# Fitting a helical minibinder to a DUF1798 family protein

The target is a DUF1798 family protein from Bacillaceae, or possibly one domain of it: MDKGGGAMEKELKALTKRLQQYNEQLLLIARRAREQNEEPDFFGDVKPMAEEVQAVAERWKDAASRWVRHARPKYVHERQIEAAADHMAKLCVEAFYPSVPERRIKQYSQAVAYTLALVKERLDDTSEAGKERF

The starting binder has 72 residues: SLNLSPEELDELLRGIAALMRRGRSPDEILEKIQKKTGVDQREAARLFLKGMEWDDENPYGASYYDDDYFDQ

In silico complex, binder last:
């Protein structure tokens, strides 16, 4: 039954976009944290963000992994999906802490951005193959 | 304040990393840290962060199948 496949790809696109937005948001949080150079309020600021982002990342990982297994998109592998979700789960906490080196934050963020962009591109490819040619 | 040997601290941080890899929530991990170590919430949050940093530095050190440090 293919009708669930279209709904899954639509959900995956939405989750991918949400994670892209969180990824950008976390870079701003990281910069602010290092400008302030203070221990964050874990229960007031860190934990709520972490719970929100980790929930979306988990849903994304499940949807993306199923998509990879079913659609076999070119150059996207389950290990990349798992790594991106793991990076997001850490970024949403580590970004708040000036003690975590900014180069690690940027490295994780860049790796996540690459994988999210690749997933989005492959989703567009599978739905738009051969559509636009000059 | 926690008084652990370097080896004991390493085992604790590995245990935290393993819980993270199993997908346990921050609330669950913090509760387990407090039960195991007796530290307050603020120190538990610091140990949680150290566990993440440990996992970053030891990507093959903790696995889904490791014994649950916090259940021992």
């Amino acid at each position: 039954m293919d009708k669930g496949g279209g709904a899954m790809e639509k959900e995956l696109k939405a989750l991918t976009k949400r994670l892209q937005q969180y990824n950008e948001q976390l870079l701003l949080i990281a910069r602010r944290a290092r400008e302030q150079n203070e221990e964050p309020d874990f229960f007031g600021d860190v934990k709520p963000m972490a719970e929100e982002v980790q929930a979306v990342a988990e849903r994304w990982k499940d949807a993306a992994s199923r998509w990879v297994r079913h659609a076999r998109p070119k150059y996207v592998h389950e290990r990349q999906i798992e790594a991106a979700a793991d990076h997001m789960a850490k970024l949403c906490v580590e970004a708040f802490y000036p003690s975590v080196p900014e180069r690690r934050i940027k490295q994780y963020s860049q790796a996540v951005a690459y994988t999210l962009a690749l997933v989005k591109e492959r989703l567009d490819d599978t739905s738009e193959a051969g559509k636009e040619r000059f | 304040s926690l008084n652990l040997s370097p080896e004991e601290l390493d085992e604790l941080l590995r245990g935290i990393a393993a819980l993270m890899r199993r997908g346990r929530s921050p609330d669950e991990i913090l509760e387990k840290i407090q039960k195991k170590t007796g530290v307050d919430q603020r120190e538990a949050a610091r140990l949680f962060l150290k566990g993440m940093e440990w996992d970053d530095e030891n990507p093959y050190g903790a696995s889904y199948y490791d014994d649950d440090y916090f259940d021992q």

The site on the target is mostly helical. Phe42, Phe43 and Val93 offer nonpolar surface, as do Tyr97 and Val100 in a loop. Around them lie basic Lys47, Lys90 and Arg104, and acidic Glu39, Glu51, Asp86 and Glu94. The binder meets this surface chiefly with its helices 2 and 3.

All the structures and changes in binding described here come from computation, not measurement. Each design makes one substitution in the binder and is compared with the current lead, which at first is the starting sequence.

## Along the face of helix 3

Changing Phe48 to Gln is predicted to destabilize the complex. In the starting binder, this ring rests against the target's Phe42, and with glutamine no reliable binding pose emerges. A polar amide is probably a poor substitute for an aromatic ring against such a greasy partner.

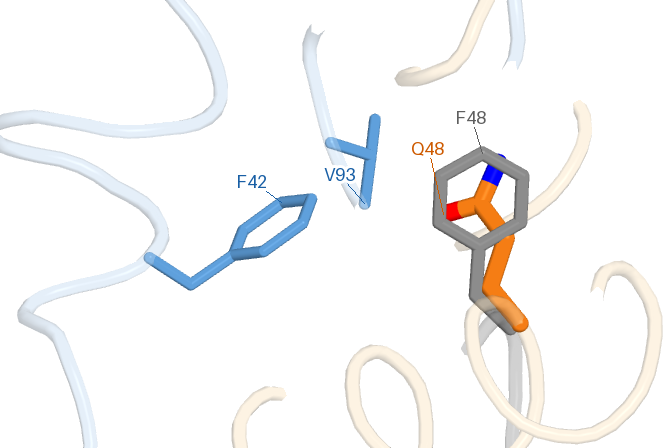
Phe48 to Gln, overlaid on the lead's pose near target Phe42 and Val93, with the old side chain gray, the new one orange and target residues blue. Only one of the repeated predictions is pictured each time, with dashes for its possible hydrogen bonds; only those that persist from model to model count as bonds in the text.

Ala45 to Ile also scores below the current lead. The alanine's methyl group touches the target's Phe42, while the isoleucine version cannot be placed with confidence. Both residues are hydrophobic, so the likely problem is too little room for a branched side chain.

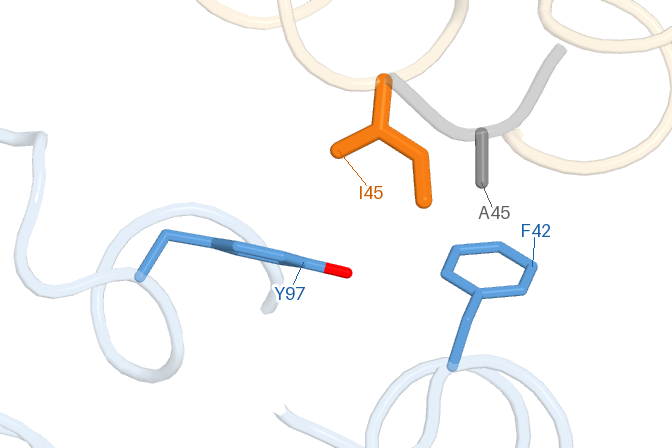
Ala45 to Ile, with target Phe42 and Tyr97.

Replacing Asp56 with Leu is expected to hurt. The aspartate forms salt bridges with the target's Lys90 and Arg104 and a hydrogen bond with its Tyr108, despite sitting near acidic Glu94. Leucine can make none of these polar bonds, which may be why the model no longer settles on a pose.

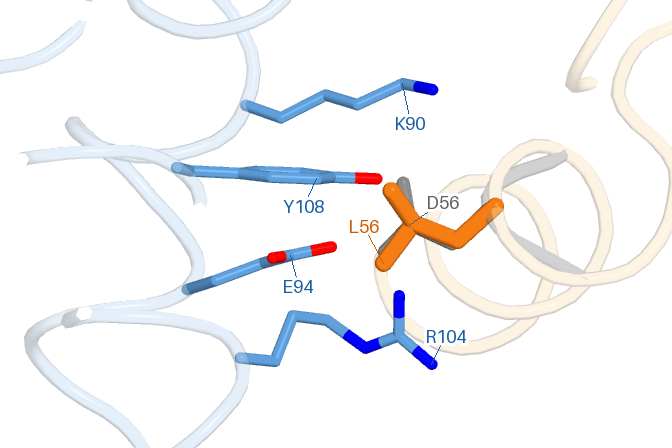
Asp56 to Leu, set on the lead's pose among target Lys90, Glu94, Arg104 and Tyr108.

Met52 to Tyr is predicted to be damaging. Methionine lies against the target's Lys90 and Val93, where its flexible chain can follow the surface. The tyrosine design has no dependable pose, perhaps because a broad, rigid ring cannot fit the same space.

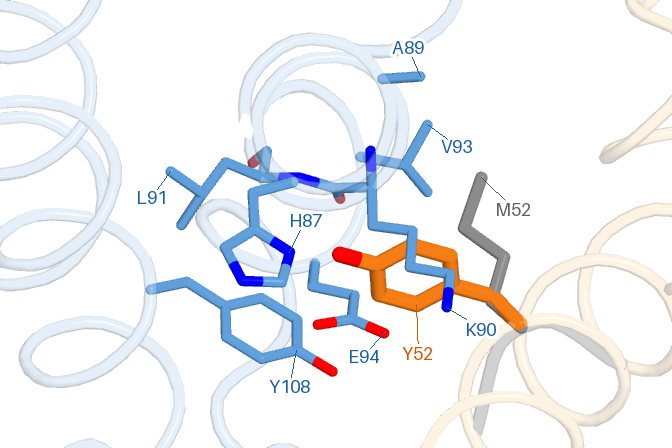
Met52 to Tyr, overlaid on the lead's pose, with target residues including Lys90, Val93 and Glu94.

Swapping Gln41 for Leu is predicted to diminish binding. The glutamine leans on the target's Phe43, so leucine might seem a natural partner, yet the binder's placement becomes uncertain. The starting contacts do not explain this.

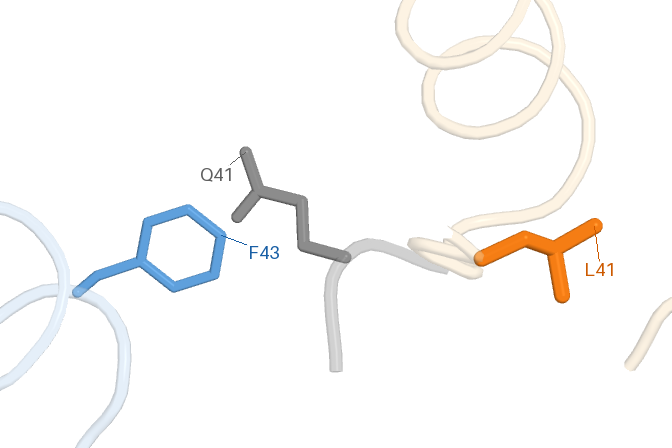
Gln41 to Leu, placed on the lead's pose beside target Phe43.

The design taking Asp56 to Glu scores below the current lead. It keeps the negative charge that pairs with the target's Lys90 and Arg104, but still yields no trustworthy pose. Charge alone is apparently not enough, and the extra methylene may push the carboxylate out of position.

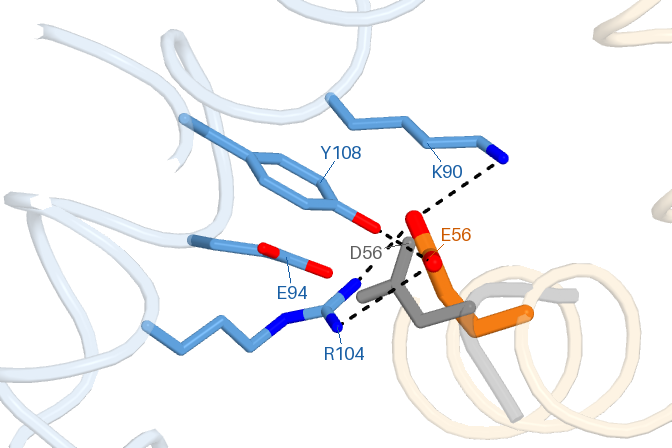
Asp56 to Glu, with target Lys90, Glu94, Arg104 and Tyr108.

Gln41 to Ile is expected to hurt as well. Like leucine, isoleucine leaves the pose unresolved where glutamine had rested on the target's Phe43. Since two different hydrophobic shapes fare poorly, the amide or its slender reach may matter here.

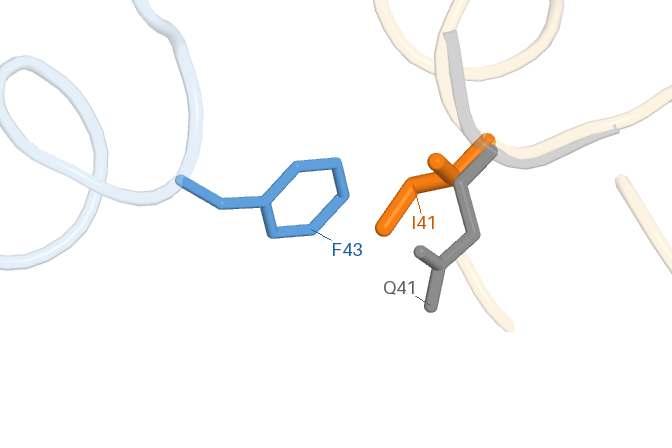
Gln41 to Ile, overlaid on the lead's pose next to target Phe43.

Trimming Leu49 to Gly is predicted to destabilize the complex. Leucine covers part of the target's Tyr97, and without it no convincing arrangement is found. Glycine removes that nonpolar contact and tends to loosen helices, so either effect could be responsible.

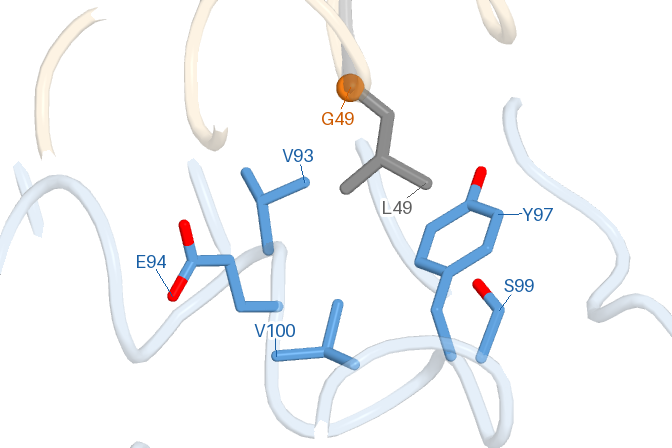
Leu49 to Gly, set on the lead's pose near target Val93, Glu94, Tyr97 and Val100.

## Helix 2 beside the target's Lys47

With Asp27 changed to Asn, binding is predicted to diminish. The aspartate makes a salt bridge with the target's Lys47 but also lies close to the like-charged Glu51. Asparagine would remove both the attraction and the repulsion, and the pose becomes doubtful, suggesting that the attraction counts for more.

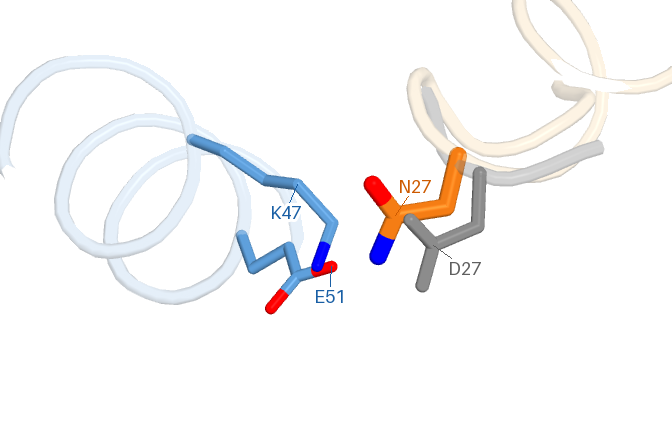
Asp27 to Asn, overlaid on the lead's pose with target Lys47 and Glu51.

Lengthening Asp27 to Glu is predicted to boost binding greatly. Glutamate keeps the salt bridge to the target's Lys47, remains near Glu51, and now also lies against Phe42 and Phe43. The longer chain plausibly lets one residue serve both the lysine and the rings.

The whole binder shifts, too. Its Pro26 gains contact with the target's Phe42 and Val93, and its Arg42 reaches the target's Glu39. In exchange, binder Leu30 leaves Phe43, Ala45 leaves Phe42, and Arg46 loses its salt bridge to Glu39. The gain may owe something to this new seating. This design becomes the current lead, and Glu27 is carried forward.

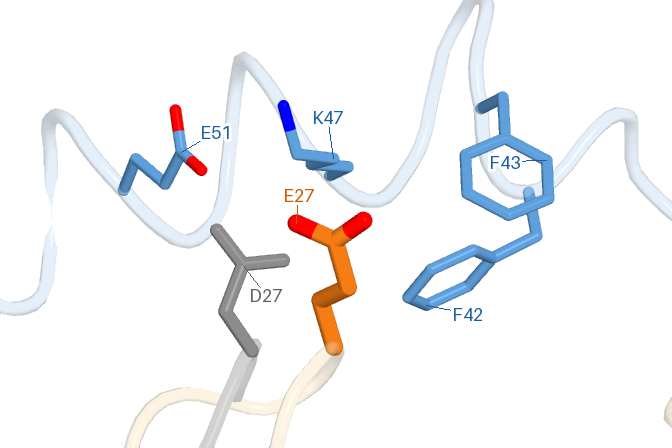
Asp27 to Glu, with target Phe42, Phe43, Lys47 and Glu51.

## The nonpolar center and its rim

Cutting Phe48 to Ala scores far below the new lead. In the shifted pose, the ring sits on the target's Val93, and the alanine design cannot be positioned reliably. Taken with the glutamine result, this suggests a need for substantial nonpolar bulk.

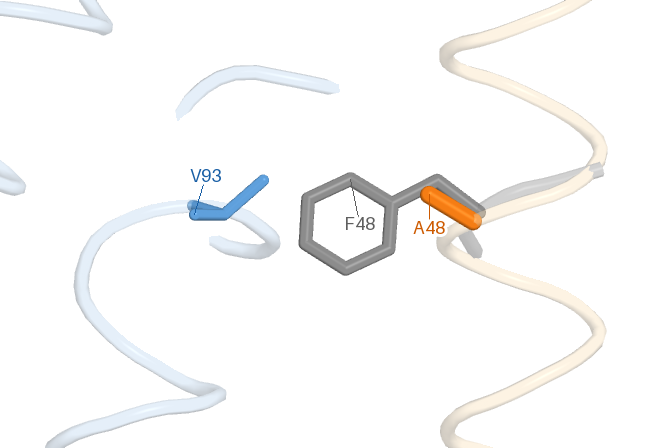
Phe48 to Ala, laid over the lead's pose near target Val93.

Pro26 to Leu is expected to hurt. Proline nestles against the target's Phe42, Ala50, Gln54 and Val93, whereas leucine keeps only Phe42 of these and picks up Lys47. Elsewhere, binder Glu27 comes off the target's Phe43, Ala45 trades Tyr97 for Phe42, and Asp56 comes near the like-charged Glu94. Binder Arg46 regains its salt bridge to Glu39, but that evidently does not compensate. The compact proline ring seems the better fit for this spot.

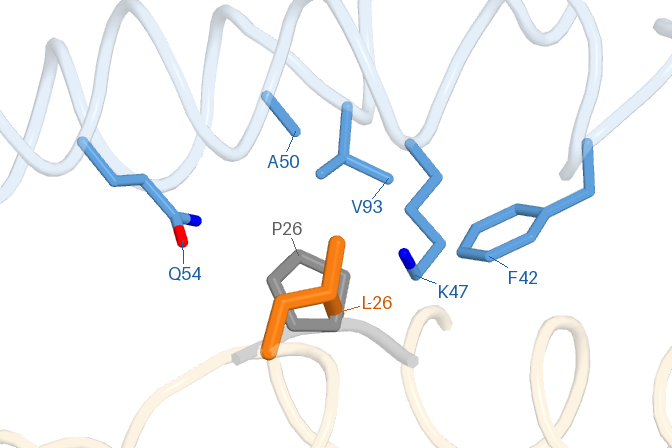
Pro26 to Leu, with target Phe42, Lys47, Ala50, Gln54 and Val93.

Turning the binder's Arg42 into Leu is predicted to be severely damaging. In the current lead, this helix 3 arginine forms a salt bridge with Glu39 in a target loop. Leucine has no charge to offer, and losing that tether may be why no clear pose remains.

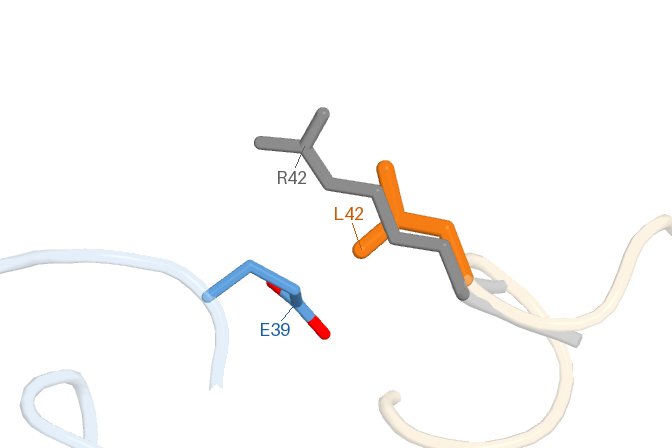
Binder Arg42 to Leu, overlaid on the lead's pose beside target Glu39.

Met20 to Tyr is predicted to destabilize the complex sharply. From helix 1, the methionine reaches over to the target's Lys90, and with tyrosine the model loses confidence in the arrangement. As at position 52, a stiff ring may be unable to go where a pliable chain can.

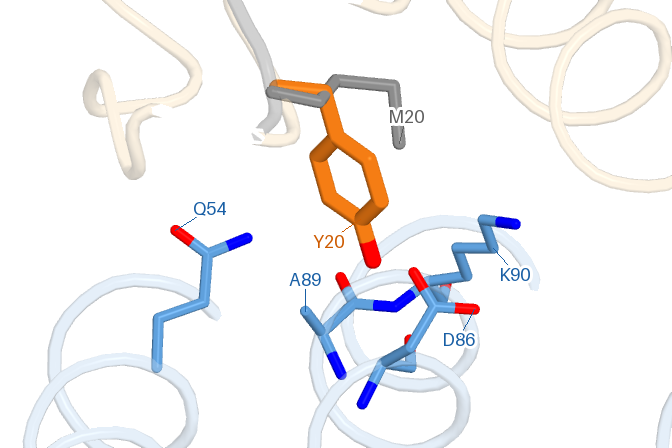
Met20 to Tyr, set on the lead's pose among target Gln54, Asp86, Ala89 and Lys90.

Reversing a charge, Glu31 to Arg is predicted to be advantageous. The glutamate in helix 2 has no consistent contact with the target, and the arginine only grazes the target's Phe43. Meanwhile, binder Asp56 stops packing against the target's Lys90, though their salt bridge survives. These small changes do not really explain the gain, although trading an acid for a base might ease repulsion from binder Glu27, one helical turn away. Arg31 joins Glu27 in the current lead.

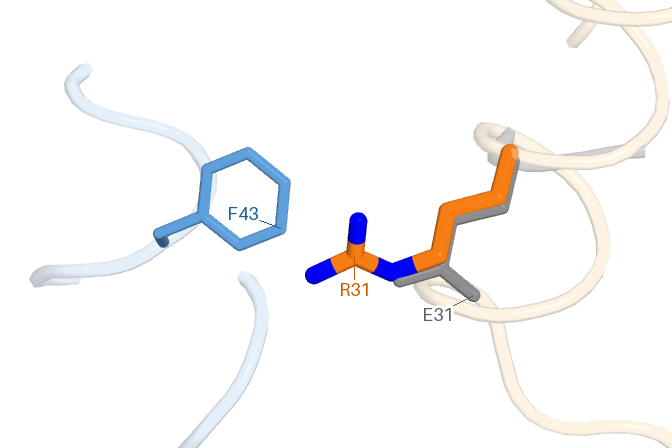
Glu31 to Arg, with target Phe43.

## The far end of helix 3

Asp56 to Asn is predicted to diminish binding steeply. The lead's aspartate still bridges to the target's Lys90 and Arg104 and hydrogen bonds to Tyr108. Asparagine has nearly the same shape but no charge, and it gives no credible pose. Together with leucine and glutamate, it suggests that this position needs both the negative charge and the short reach.

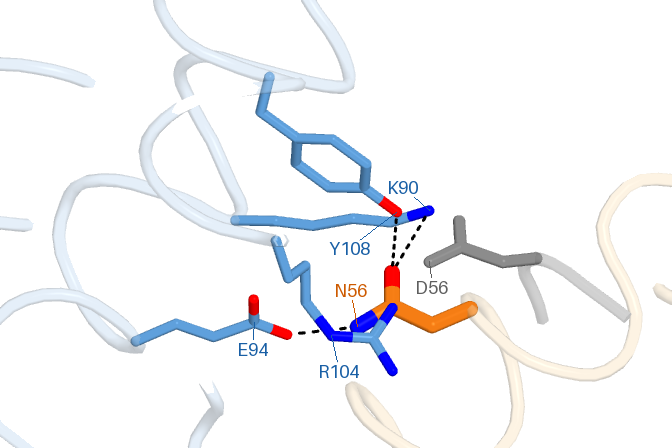
Asp56 to Asn, with target Lys90, Glu94, Arg104 and Tyr108.

Next door, Asp55 to Tyr is expected to hurt badly. This aspartate also rests on the target's Lys90 and forms a salt bridge with it. Tyrosine removes the charge and adds bulk, and either change could account for the uncertain placement that follows.

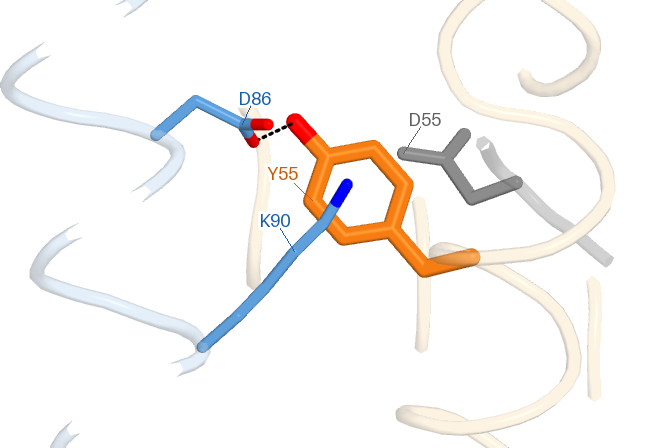
Asp55 to Tyr, with target Asp86 and Lys90.

The Leu49 to Arg design scores far below the current lead. The leucine now fits against the target's Glu94, Tyr97 and Val100. Arginine could in principle pair with Glu94, but no firm pose is found. Considering glycine as well, the position seems to call for a medium-sized hydrophobic side chain.

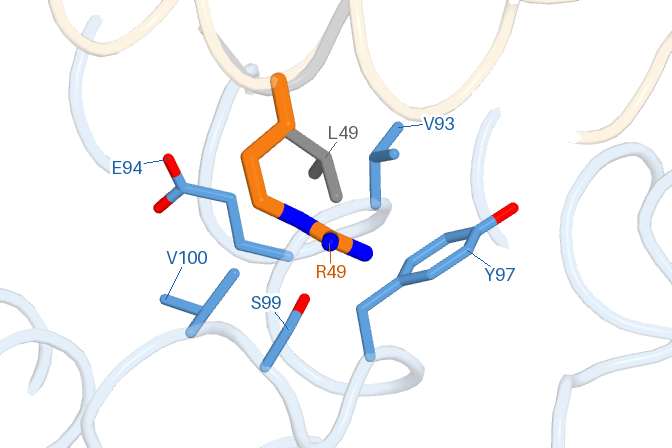
Leu49 to Arg, overlaid on the lead's pose near target Val93, Glu94, Tyr97 and Val100.

## Helix 2 against the target's Phe42 and Phe43

Shortening Leu30 to Val is predicted to stabilize the complex. Leucine touches only the target's Phe42, while the smaller valine meets both Phe42 and Phe43. The binder's Gln41 gains a hydrogen bond to the backbone of Phe42, and its Phe48 returns to that ring, although its Pro26 loses touch with it. Less bulk probably lets the phenylalanines settle more closely between helices 2 and 3. Val30 is kept.

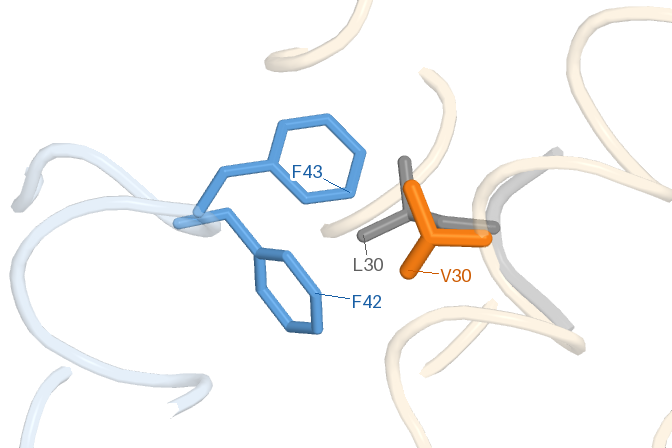
Leu30 to Val, with target Phe42 and Phe43.

## The whole interface

The best design overall combines Asp27 to Glu, Glu31 to Arg and Leu30 to Val, all in helix 2. It scores far above the starting binder, and its interface is predicted with confidence.

Its sequence is: SLNLSPEELDELLRGIAALMRRGRSPEEIVRKIQKKTGVDQREAARLFLKGMEWDDENPYGASYYDDDYFDQ

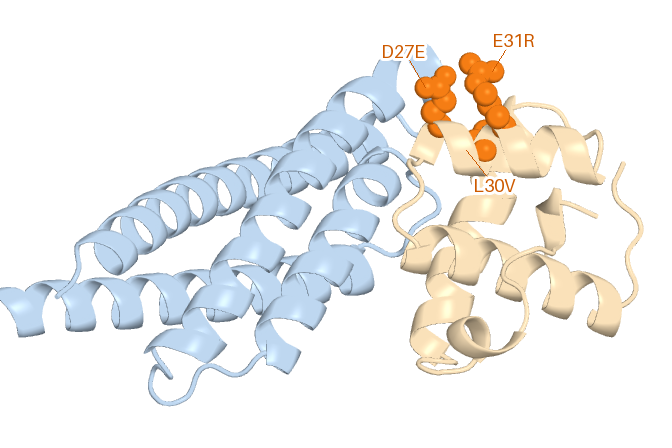
The final complex, with the target pale blue, the binder pale orange and the side chains that differ from the start as orange spheres.

The predictions favor a closely fitted nonpolar center. Against the target's Phe42, Phe43 and Val93, the binder does best with compact Pro26, Val30 and Ala45 alongside the full ring of Phe48. Binder Leu49 supplies hydrophobic cover for the target's Tyr97 and Val100, and flexible Met20 and Met52 lie along its Lys90. Glutamine is preferred at binder position 41, where it can both touch Phe43 and hydrogen bond to the target's backbone.

Around that center, they favor complementary charges of suitable length. The target's Lys47 is best met by the longer acid, Glu27, while its Lys90, Arg104 and Tyr108 are best met by the shorter Asp56, with Asp55 also bridging to Lys90. Binder Arg42 and Arg46 pair with the target's Glu39, and arginine is preferred to glutamate at binder position 31, for less clear reasons.

The predictions argue against neutralizing binder positions 27, 42, 55 or 56, shrinking Phe48 or Leu49 or making them polar, and replacing Gln41 with a branched hydrophobic residue. They also disfavor added bulk at binder positions 20, 26, 45 and 52, where the fit appears to leave little room.